Scientist: The target is the anti-sigma factor antagonist from Bacillales.

Target sequence: MADIEIIDNGILIATLRGELDNHEANRIRTHISSSIFSGQVRSVIWNLEGLGFMDSAGIGLILGRMRDLVPVDGETLILNPSSTMEKIFNFSGLGSNIRRCTVDQAIGEIGGVLHEK

Starting nanobody, numbered sequentially along the chain: ELQLVESGGGLVQAGGSLTVSCAASGDIRNIILMGWSRQAPGKERELVAEISRSGFTIYADTVKGRFTISRDNAKNTLYLQMNSLKPEDTAMYYCAALFYNGGKLREHWGQGTQVTVSG

This is the structural model for those sequences.
Amino acid sequence: MADIEIIDNGILIATLRGELDNHEANRIRTHISSSIFSGQVRSVIWNLEGLGFMDSAGIGLILGRMRDLVPVDGETLILNPSSTMEKIFNFSGLGSNIRRCTVDQAIGEIGGVLHEK
Amino acid sequence: ELQLVESGGGLVQAGGSLTVSCAASGDIRNIILMGWSRQAPGKERELVAEISRSGFTIYADTVKGRFTISRDNAKNTLYLQMNSLKPEDTAMYYCAALFYNGGKLREHWGQGTQVTVSG
């Protein structure tokens, strides 16, 4: 289950709940990528607080969107992963992207860093 | 400075096999993702395969079951084993790395290696 919201300053919030299957991962991959390439989105927040499980397809979803953001110098934040998922993200080199905070706090972090660029 | 050097391209008959390699050197410690993309003349560059630091792999649908990406961490070398090659696999194959530099995420590309499939 995934909900996507785009807000001011080109921030996309992807809220993932339950378990993410390959069909849903492909759907949100296409949606997020097109929003980045159209210029609508410059940064992505992954809210994982409600996510019970993420397999290799889910990790690829996040990494691929990070690559999509490189041309626009965009940021990626990963919020509130489970302890198991945090270990996987750290091993994948994404530890610096992890935050333990609310969505509103994450929006503030991005807005304070990127709005003048 | 990160450097990516591809090798192993060449001419191969349809149905044949080829392995291309990408040697990474220089500032490699912050690479989080490596992969292969290809570009045929007059076409956009397309993703072929990727591998993360943890070993997670992604393949384009057009190459699943035929291509295998792998990585030798001791040699800092990325491989793409290509089997059952078709003429439509003809392209320049580029190695790419996604990495952090100064807190910013960057992508670096090699110069490419040509793969030509005849027949």
């Amino acid at each position: 289950m995934a909900d996507i919201e785009i807000i001011d300053n080109g921030i996309l919030i992807a809220t993932l709940r339950g378990e993410l299957d390959n069909h849903e991962a492909n759907r949100i991959r296409t949606h997020i990528s097109s929003s980045i390439f159209s210029g609508q989105v410059r940064s992505v927040i992954w809210n994982l607080e409600g996510l019970g499980f993420m397999d290799s397809a889910g990790i690829g979803l996040i990494l691929g969107r990070m690559r999509d953001l490189v041309p626009v110098d965009g940021e990626t934040l990963i919020l509130n992963p489970s302890s198991t998922m945090e270990k996987i993200f750290n091993f994948s080199g994404l530890g610096s992207n992890i935050r333990r905070c609310t969505v509103d706090q994450a929006i503030g972090e991005i807005g304070g860093v990127l709005h003048e660029k | 400075e990160l450097q990516l050097v591809e090798s192993g391209g060449g001419l191969v008959q349809a149905g044949g096999s080829l392995t291309v390699s990408c040697a990474a050197s220089g500032d490699i410690r912050n690479i989080i993702l490596m992969g292969w993309s290809r570009q045929a003349p007059g076409k956009e560059r397309e993703l072929v395969a990727e591998i993360s630091r943890s070993g997670f792999t992604i393949y384009a649908d057009t190459v699943k079951g035929r291509f295998t990406i792998s990585r030798d961490n001791a040699k800092n070398t990325l491989y793409l084993q290509m089997n059952s090659l078709k003429p439509e696999d003809t392209a320049m194959y580029y190695c790419a790395a996604l990495f952090y530099n100064g807190g910013k995420l960057r992508e670096h590309w090699g110069q490419g290696t040509q793969v030509t499939v005849s027949g």

Colleague: The structures and binding outcomes here are all computer predictions, not measurements.

Scientist: What does R to S at position 53, in the nanobody's CDR2, do?

Colleague: It is predicted to weaken binding. R53 lies against the target's S92 and G93, and serine may be too short to cover them. That is an inference, since the mutant cannot be placed reliably on the target.

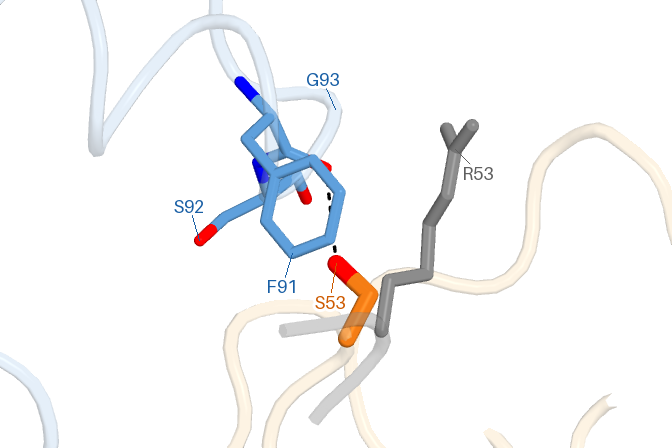
R to S at position 53, with the old side chain gray, the new one orange, and target residues F91, S92 and G93 blue. Each close-up shows one of several predicted models, with close polar atoms joined by dashes; the text goes by what most predictions agree on, which may be fewer bonds.

Scientist: And I to Q at position 32, in CDR1?

Colleague: Affinity is expected to drop sharply. I32 rests on the target's L63 and G93. Glutamine's placement is uncertain, but its polar amide probably suits that nonpolar contact poorly.

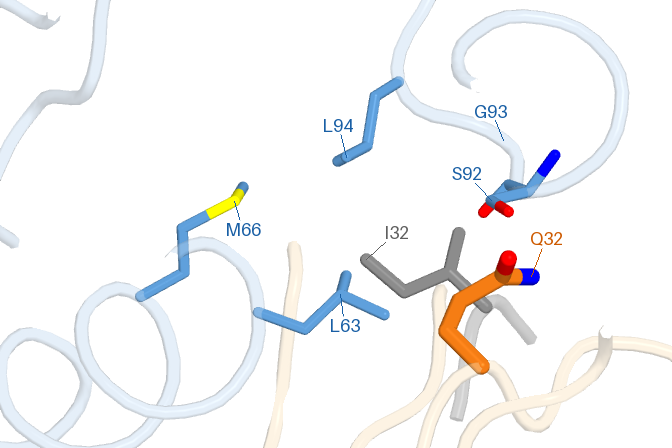
I to Q at position 32, near target residues L63, M66 and G93.

Scientist: What about L to I at position 105, in CDR3?

Colleague: That is predicted to destabilize the complex. Both side chains touch the target's M66 and V70, so the contacts don't explain it. Isoleucine branches closer to the backbone, which may alter the fit.

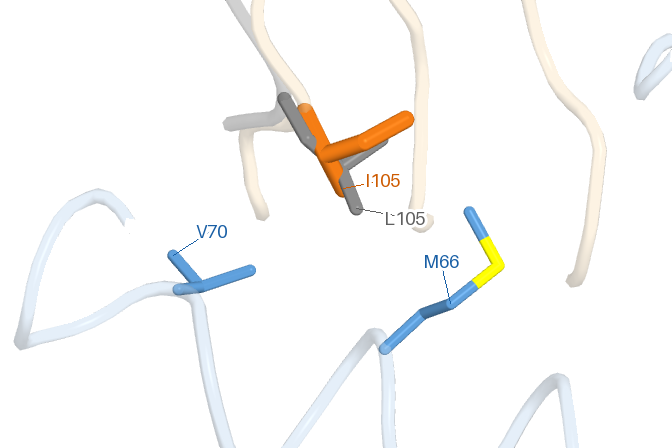
L to I at position 105, beside the target's M66 and V70.

Scientist: How does F to S at position 56, in CDR2, fare?

Colleague: Weaker binding is predicted. The nanobody's F56 covers the target's S56 and I59, whereas serine reaches only the target's S56. Losing hydrophobic contact with I59 is the likely cost.

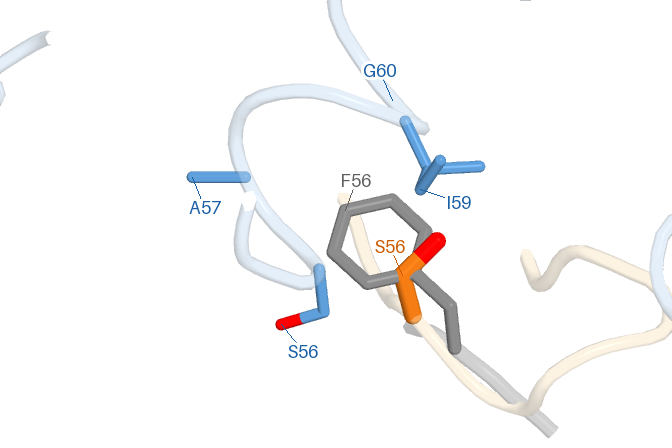
F to S at position 56, with target residues S56, I59 and G60.

Scientist: Suppose we combine E to D at position 50 and F to H at position 56, in CDR2, with E to M at position 107, in CDR3.

Colleague: The complex is predicted to be greatly destabilized, with no dependable arrangement. In the baseline, E50 forms a salt bridge with the target's R67, and E107 leans on that arginine. Aspartate keeps the charge with less reach, and histidine is more polar than phenylalanine, but no single mutation can be blamed.

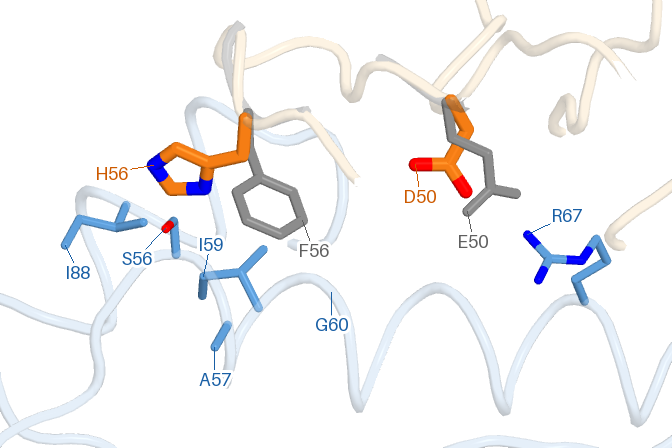
F to H at position 56 and E to D at position 50, overlaid on the baseline pose near target residues I59 and R67.

Scientist: What about E to A at position 50 with two CDR3 mutations, L to N at position 98 and R to Y at position 106?

Colleague: Together they are expected to reduce affinity severely. They remove the charges that pair E50 with the target's R67 and R106 with its D73, and replace the leucine against R67 with a polar residue. Any of these could matter, and the new contacts are uncertain.

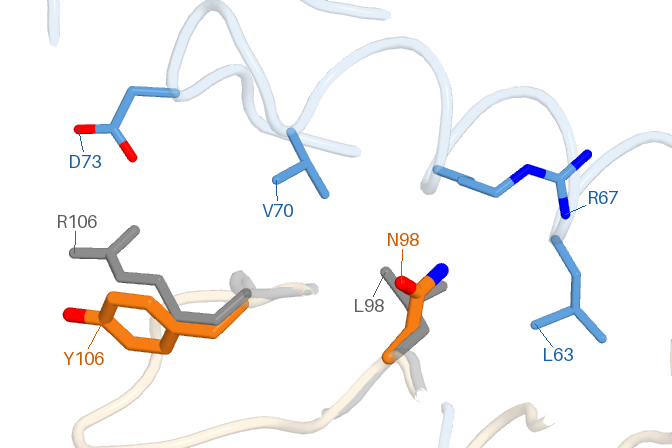
L to N at position 98 and R to Y at position 106, overlaid on the baseline pose near target residues R67, V70 and D73.

Scientist: Take I to Q at position 32, R to Q at position 53 and E to Q at position 107.

Colleague: Binding is predicted to weaken greatly, and no clear pose emerges. The original residues meet the target's L63, S92, G93 and R67. Glutamine at 32 is very costly alone, so it may be enough to explain this.

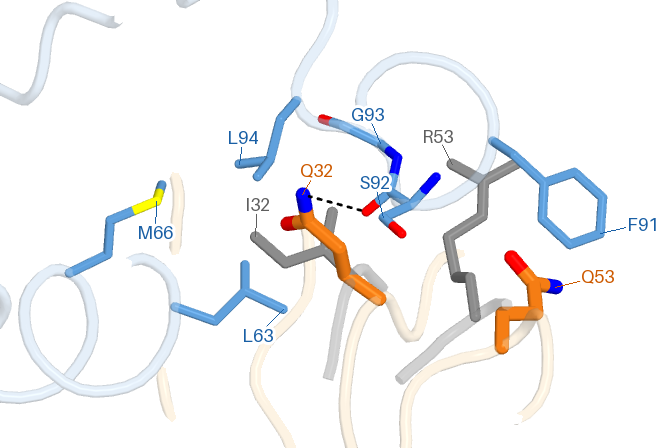
I to Q at position 32 and R to Q at position 53, with target residues L63, S92 and G93.

Scientist: And R to N at position 53, L to V at position 105 and R to K at position 106?

Colleague: A large reduction in affinity is expected. Lysine keeps a charge that could pair with the target's D73, but every side chain shortens, perhaps loosening contact there and at the target's S92, G93, M66 and V70. The mutant's geometry is too uncertain to tell.

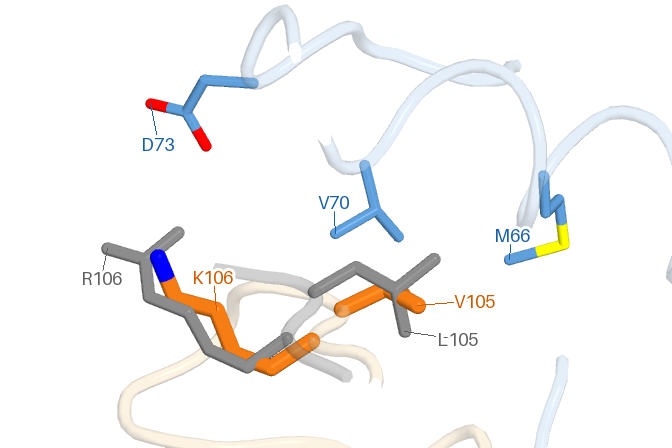
L to V at position 105 and R to K at position 106, with target residues M66, V70 and D73.

Scientist: What happens with Y to K at position 100, in CDR3?

Colleague: The mutation is predicted to weaken binding. Y100 hydrogen bonds to the target's N97. Lysine can also donate hydrogen bonds, but this mutant has no trustworthy pose to show whether it does.

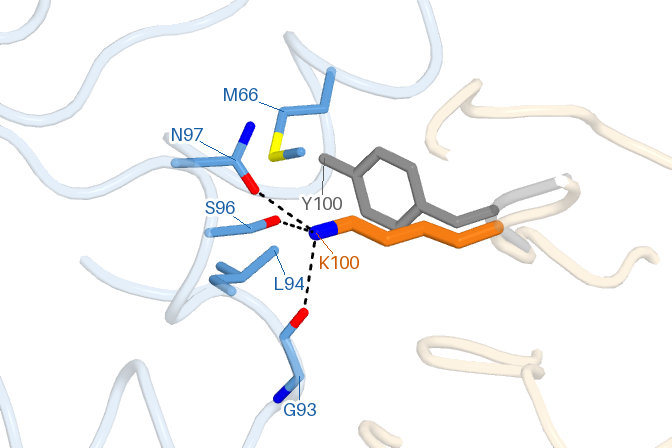
Y to K at position 100, near the target's G93, S96 and N97.

Scientist: How about I to Y at position 32?

Colleague: It is predicted to destabilize the complex badly. Its placement is unresolved, but the ring may be too bulky beside the target's L63 and G93. Taken with glutamine, this suggests a preference for a compact, nonpolar side chain.

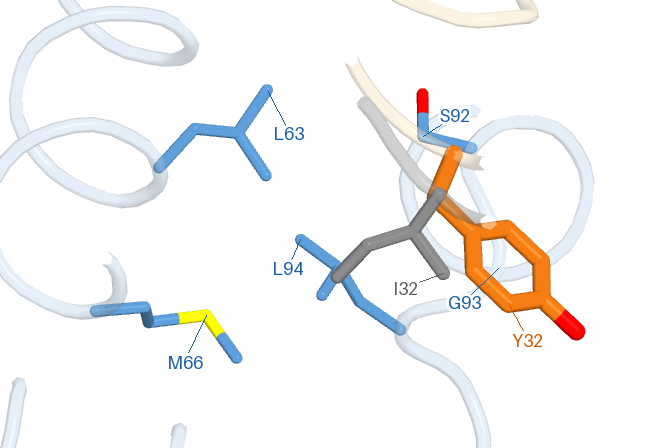
I to Y at position 32, with target residues L63, G93 and L94.

Scientist: Consider I to V at position 32, Y to K at position 100 and, also in CDR3, K to R at position 104.

Colleague: Much weaker binding is predicted, without a settled pose. Valine trims the side chain on the target's L63, lysine replaces the tyrosine bonded to its N97, and arginine reshapes the charged group facing its D73. Their shares of the loss can't be separated.

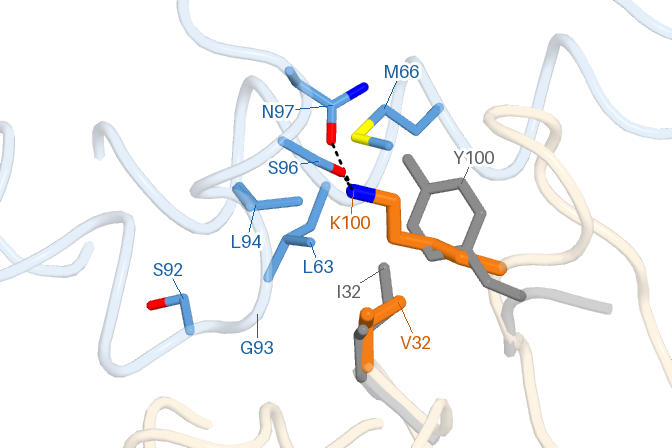
I to V at position 32 and Y to K at position 100, with target residues L63, G93 and N97.

Scientist: What of F to Q at position 56, I to Y at position 58 and L to I at position 105?

Colleague: They are expected to reduce affinity substantially. In CDR2, F56 covers the target's I59 and I58 sits on its G60. Glutamine adds polarity and tyrosine might crowd that helix, though neither can be located confidently. Isoleucine at 105 is already unfavorable alone.

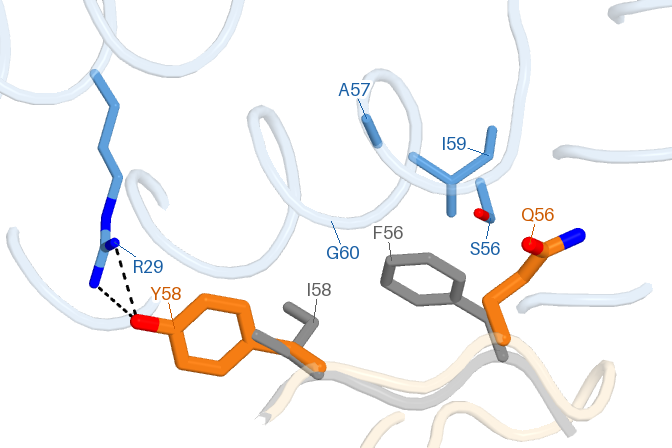
F to Q at position 56 and I to Y at position 58, near target residues S56, I59 and G60.

Scientist: And E to V at position 107 by itself?

Colleague: The complex is predicted to be far less stable. E107 lies against the target's R67, though without a salt bridge. Its length or negative charge may help there, but with valine's contacts unknown, the size of the loss is unexplained.

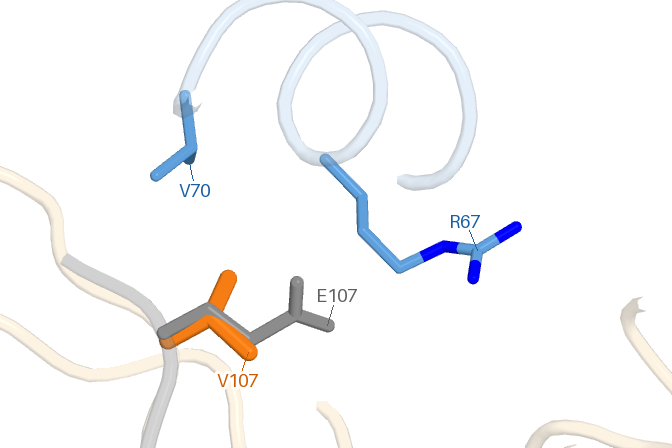
E to V at position 107, beside the target's R67 and V70.

Scientist: What comes of F to Q at position 56, Y to S at position 100 and L to W at position 105?

Colleague: This mutant is predicted to weaken binding greatly, and it docks ambiguously. Plausible costs are poorer hydrophobic cover of the target's I59, too little reach toward its N97, and excess bulk at its M66 and V70.

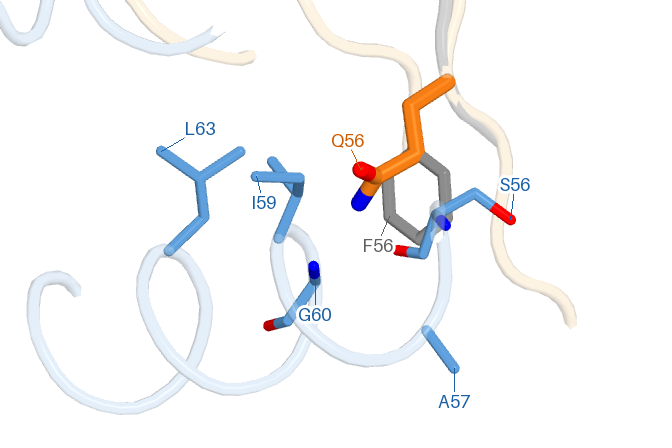
F to Q at position 56, overlaid on the baseline pose near target residues S56, I59 and L63.

Scientist: Suppose CDR1 takes I to L at position 32 and L to F at position 33, and CDR2 takes S to R at position 52.

Colleague: Expected affinity falls steeply. I32 and L33 both contact the target's L63, which S52 only grazes. Reshaping one side chain and enlarging the others could crowd that leucine, although there is no reliable structure to confirm it.

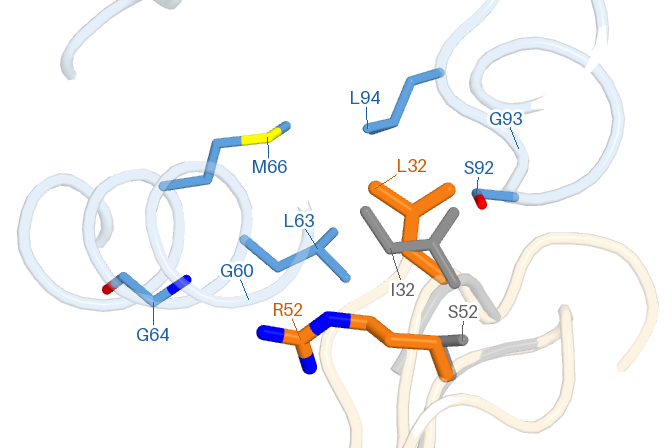
I to L at position 32 and S to R at position 52, overlaid on the baseline pose near target residues G60, L63 and G93.

Scientist: What about F to I at position 56, Y to K at position 100 and G to T at position 103, in CDR3?

Colleague: They are predicted to strengthen binding greatly, and this mutant replaces the starting nanobody as the baseline. I56 keeps the contacts with the target's S56 and I59. K100 still hydrogen bonds to the target's N97, adds bonds to its S96 and the backbone of its G93, and rests against its M66.

Where G103 has no steady contact, T103 nestles against the target's E75 and L77 and hydrogen bonds to E75. Its backbone also bonds to the target's N97 and T76 backbone. Elsewhere, the nanobody's K104 gains packing against D73 and E75 of the target, and its E50 gains packing against R67 while its E107 loses it.

Since lysine at 100 is unfavorable alone, its effect seems to depend on context. Threonine may anchor the loop and position it, but no mutant isolates that effect.

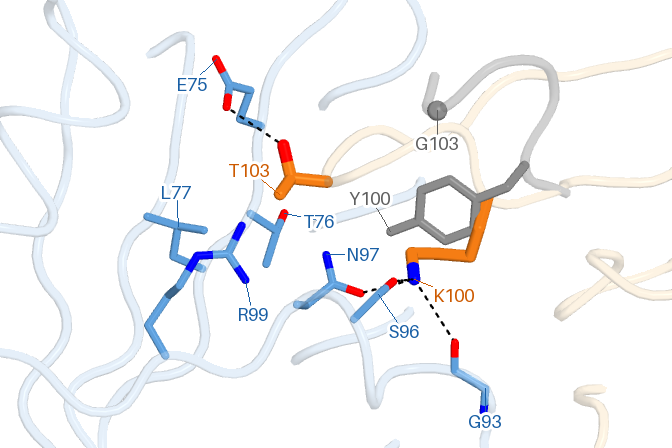
Y to K at position 100 and G to T at position 103, with target residues E75, T76, L77, G93, S96 and N97.

Scientist: From that baseline, what does L to Y at position 98 do?

Colleague: It is expected to enhance affinity, and it is carried forward. Leucine contacts the target's R67, while tyrosine spans R67 and V70, probably because its ring offers a broader surface. Meanwhile, the nanobody's L105 gives up V70, and its I58 settles onto the target's G60.

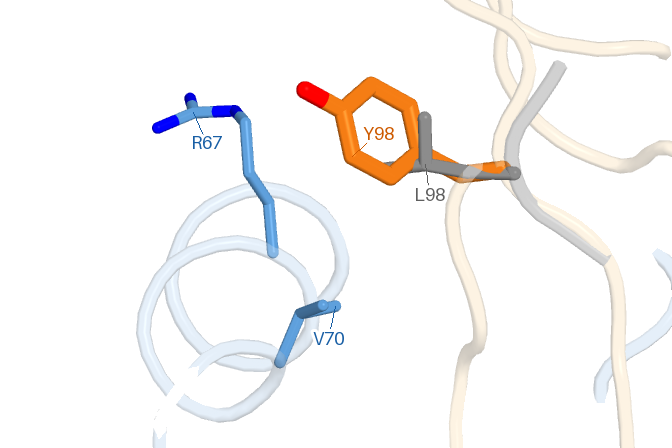
L to Y at position 98, beside the target's R67 and V70.

Scientist: And S to Y at position 54, in CDR2, with K to T at position 100 and R to Y at position 106?

Colleague: The combination is predicted to destabilize the complex, so the baseline stays. Y54 keeps contact with the target's F91 and reaches its I88, but loses serine's hydrogen bond to S92. T100 gives up the bonds to the target's G93, S96 and N97, and Y106 loses the salt bridge to its D73. The nanobody's L105 gains the target's R67 and V70 as Y98 loses V70. The added packing apparently cannot repay the lost polar contacts.

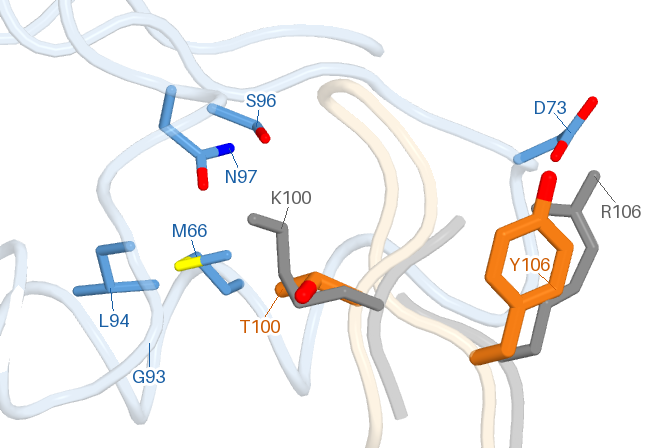
K to T at position 100 and R to Y at position 106, with target residues D73, G93, S96 and N97.

Scientist: Which design comes out best overall?

Colleague: The one carrying F to I at position 56, L to Y at position 98, Y to K at position 100 and G to T at position 103. It is predicted to bind far more strongly than the start, with a confidently modelled interface.

Its sequence: ELQLVESGGGLVQAGGSLTVSCAASGDIRNIILMGWSRQAPGKERELVAEISRSGITIYADTVKGRFTISRDNAKNTLYLQMNSLKPEDTAMYYCAAYFKNGTKLREHWGQGTQVTVSG

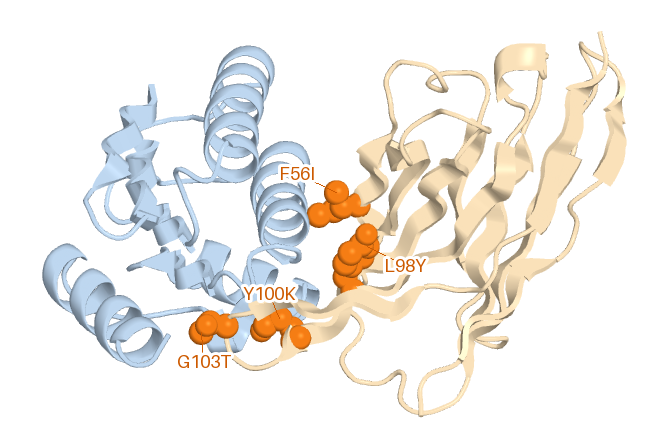
The whole final complex, with the target pale blue, the nanobody pale orange and the side chains that differ from the start as orange spheres.

Scientist: So what does this target want from a binder?

Colleague: The predictions favor nonpolar side chains on and beside its helices: the nanobody's I32 at the target's G93, I56 at I59, I58 at G60 and L105 at M66. Around the target's R67 and V70, they favor an acidic partner at 50, a tyrosine ring at 98 and keeping glutamate at 107.

They also favor a polar network. The nanobody's small S54 bonds to the target's S92, and its positive K104 and R106 pair with D73. Its long K100 reaches the target's G93, S96 and N97, in company with T103 along the target's E75 to L77 strand.

They argue against glutamine or tyrosine at 32, serine at 53 or 56, isoleucine at 105, valine at 107, and introducing lysine at 100 on its own.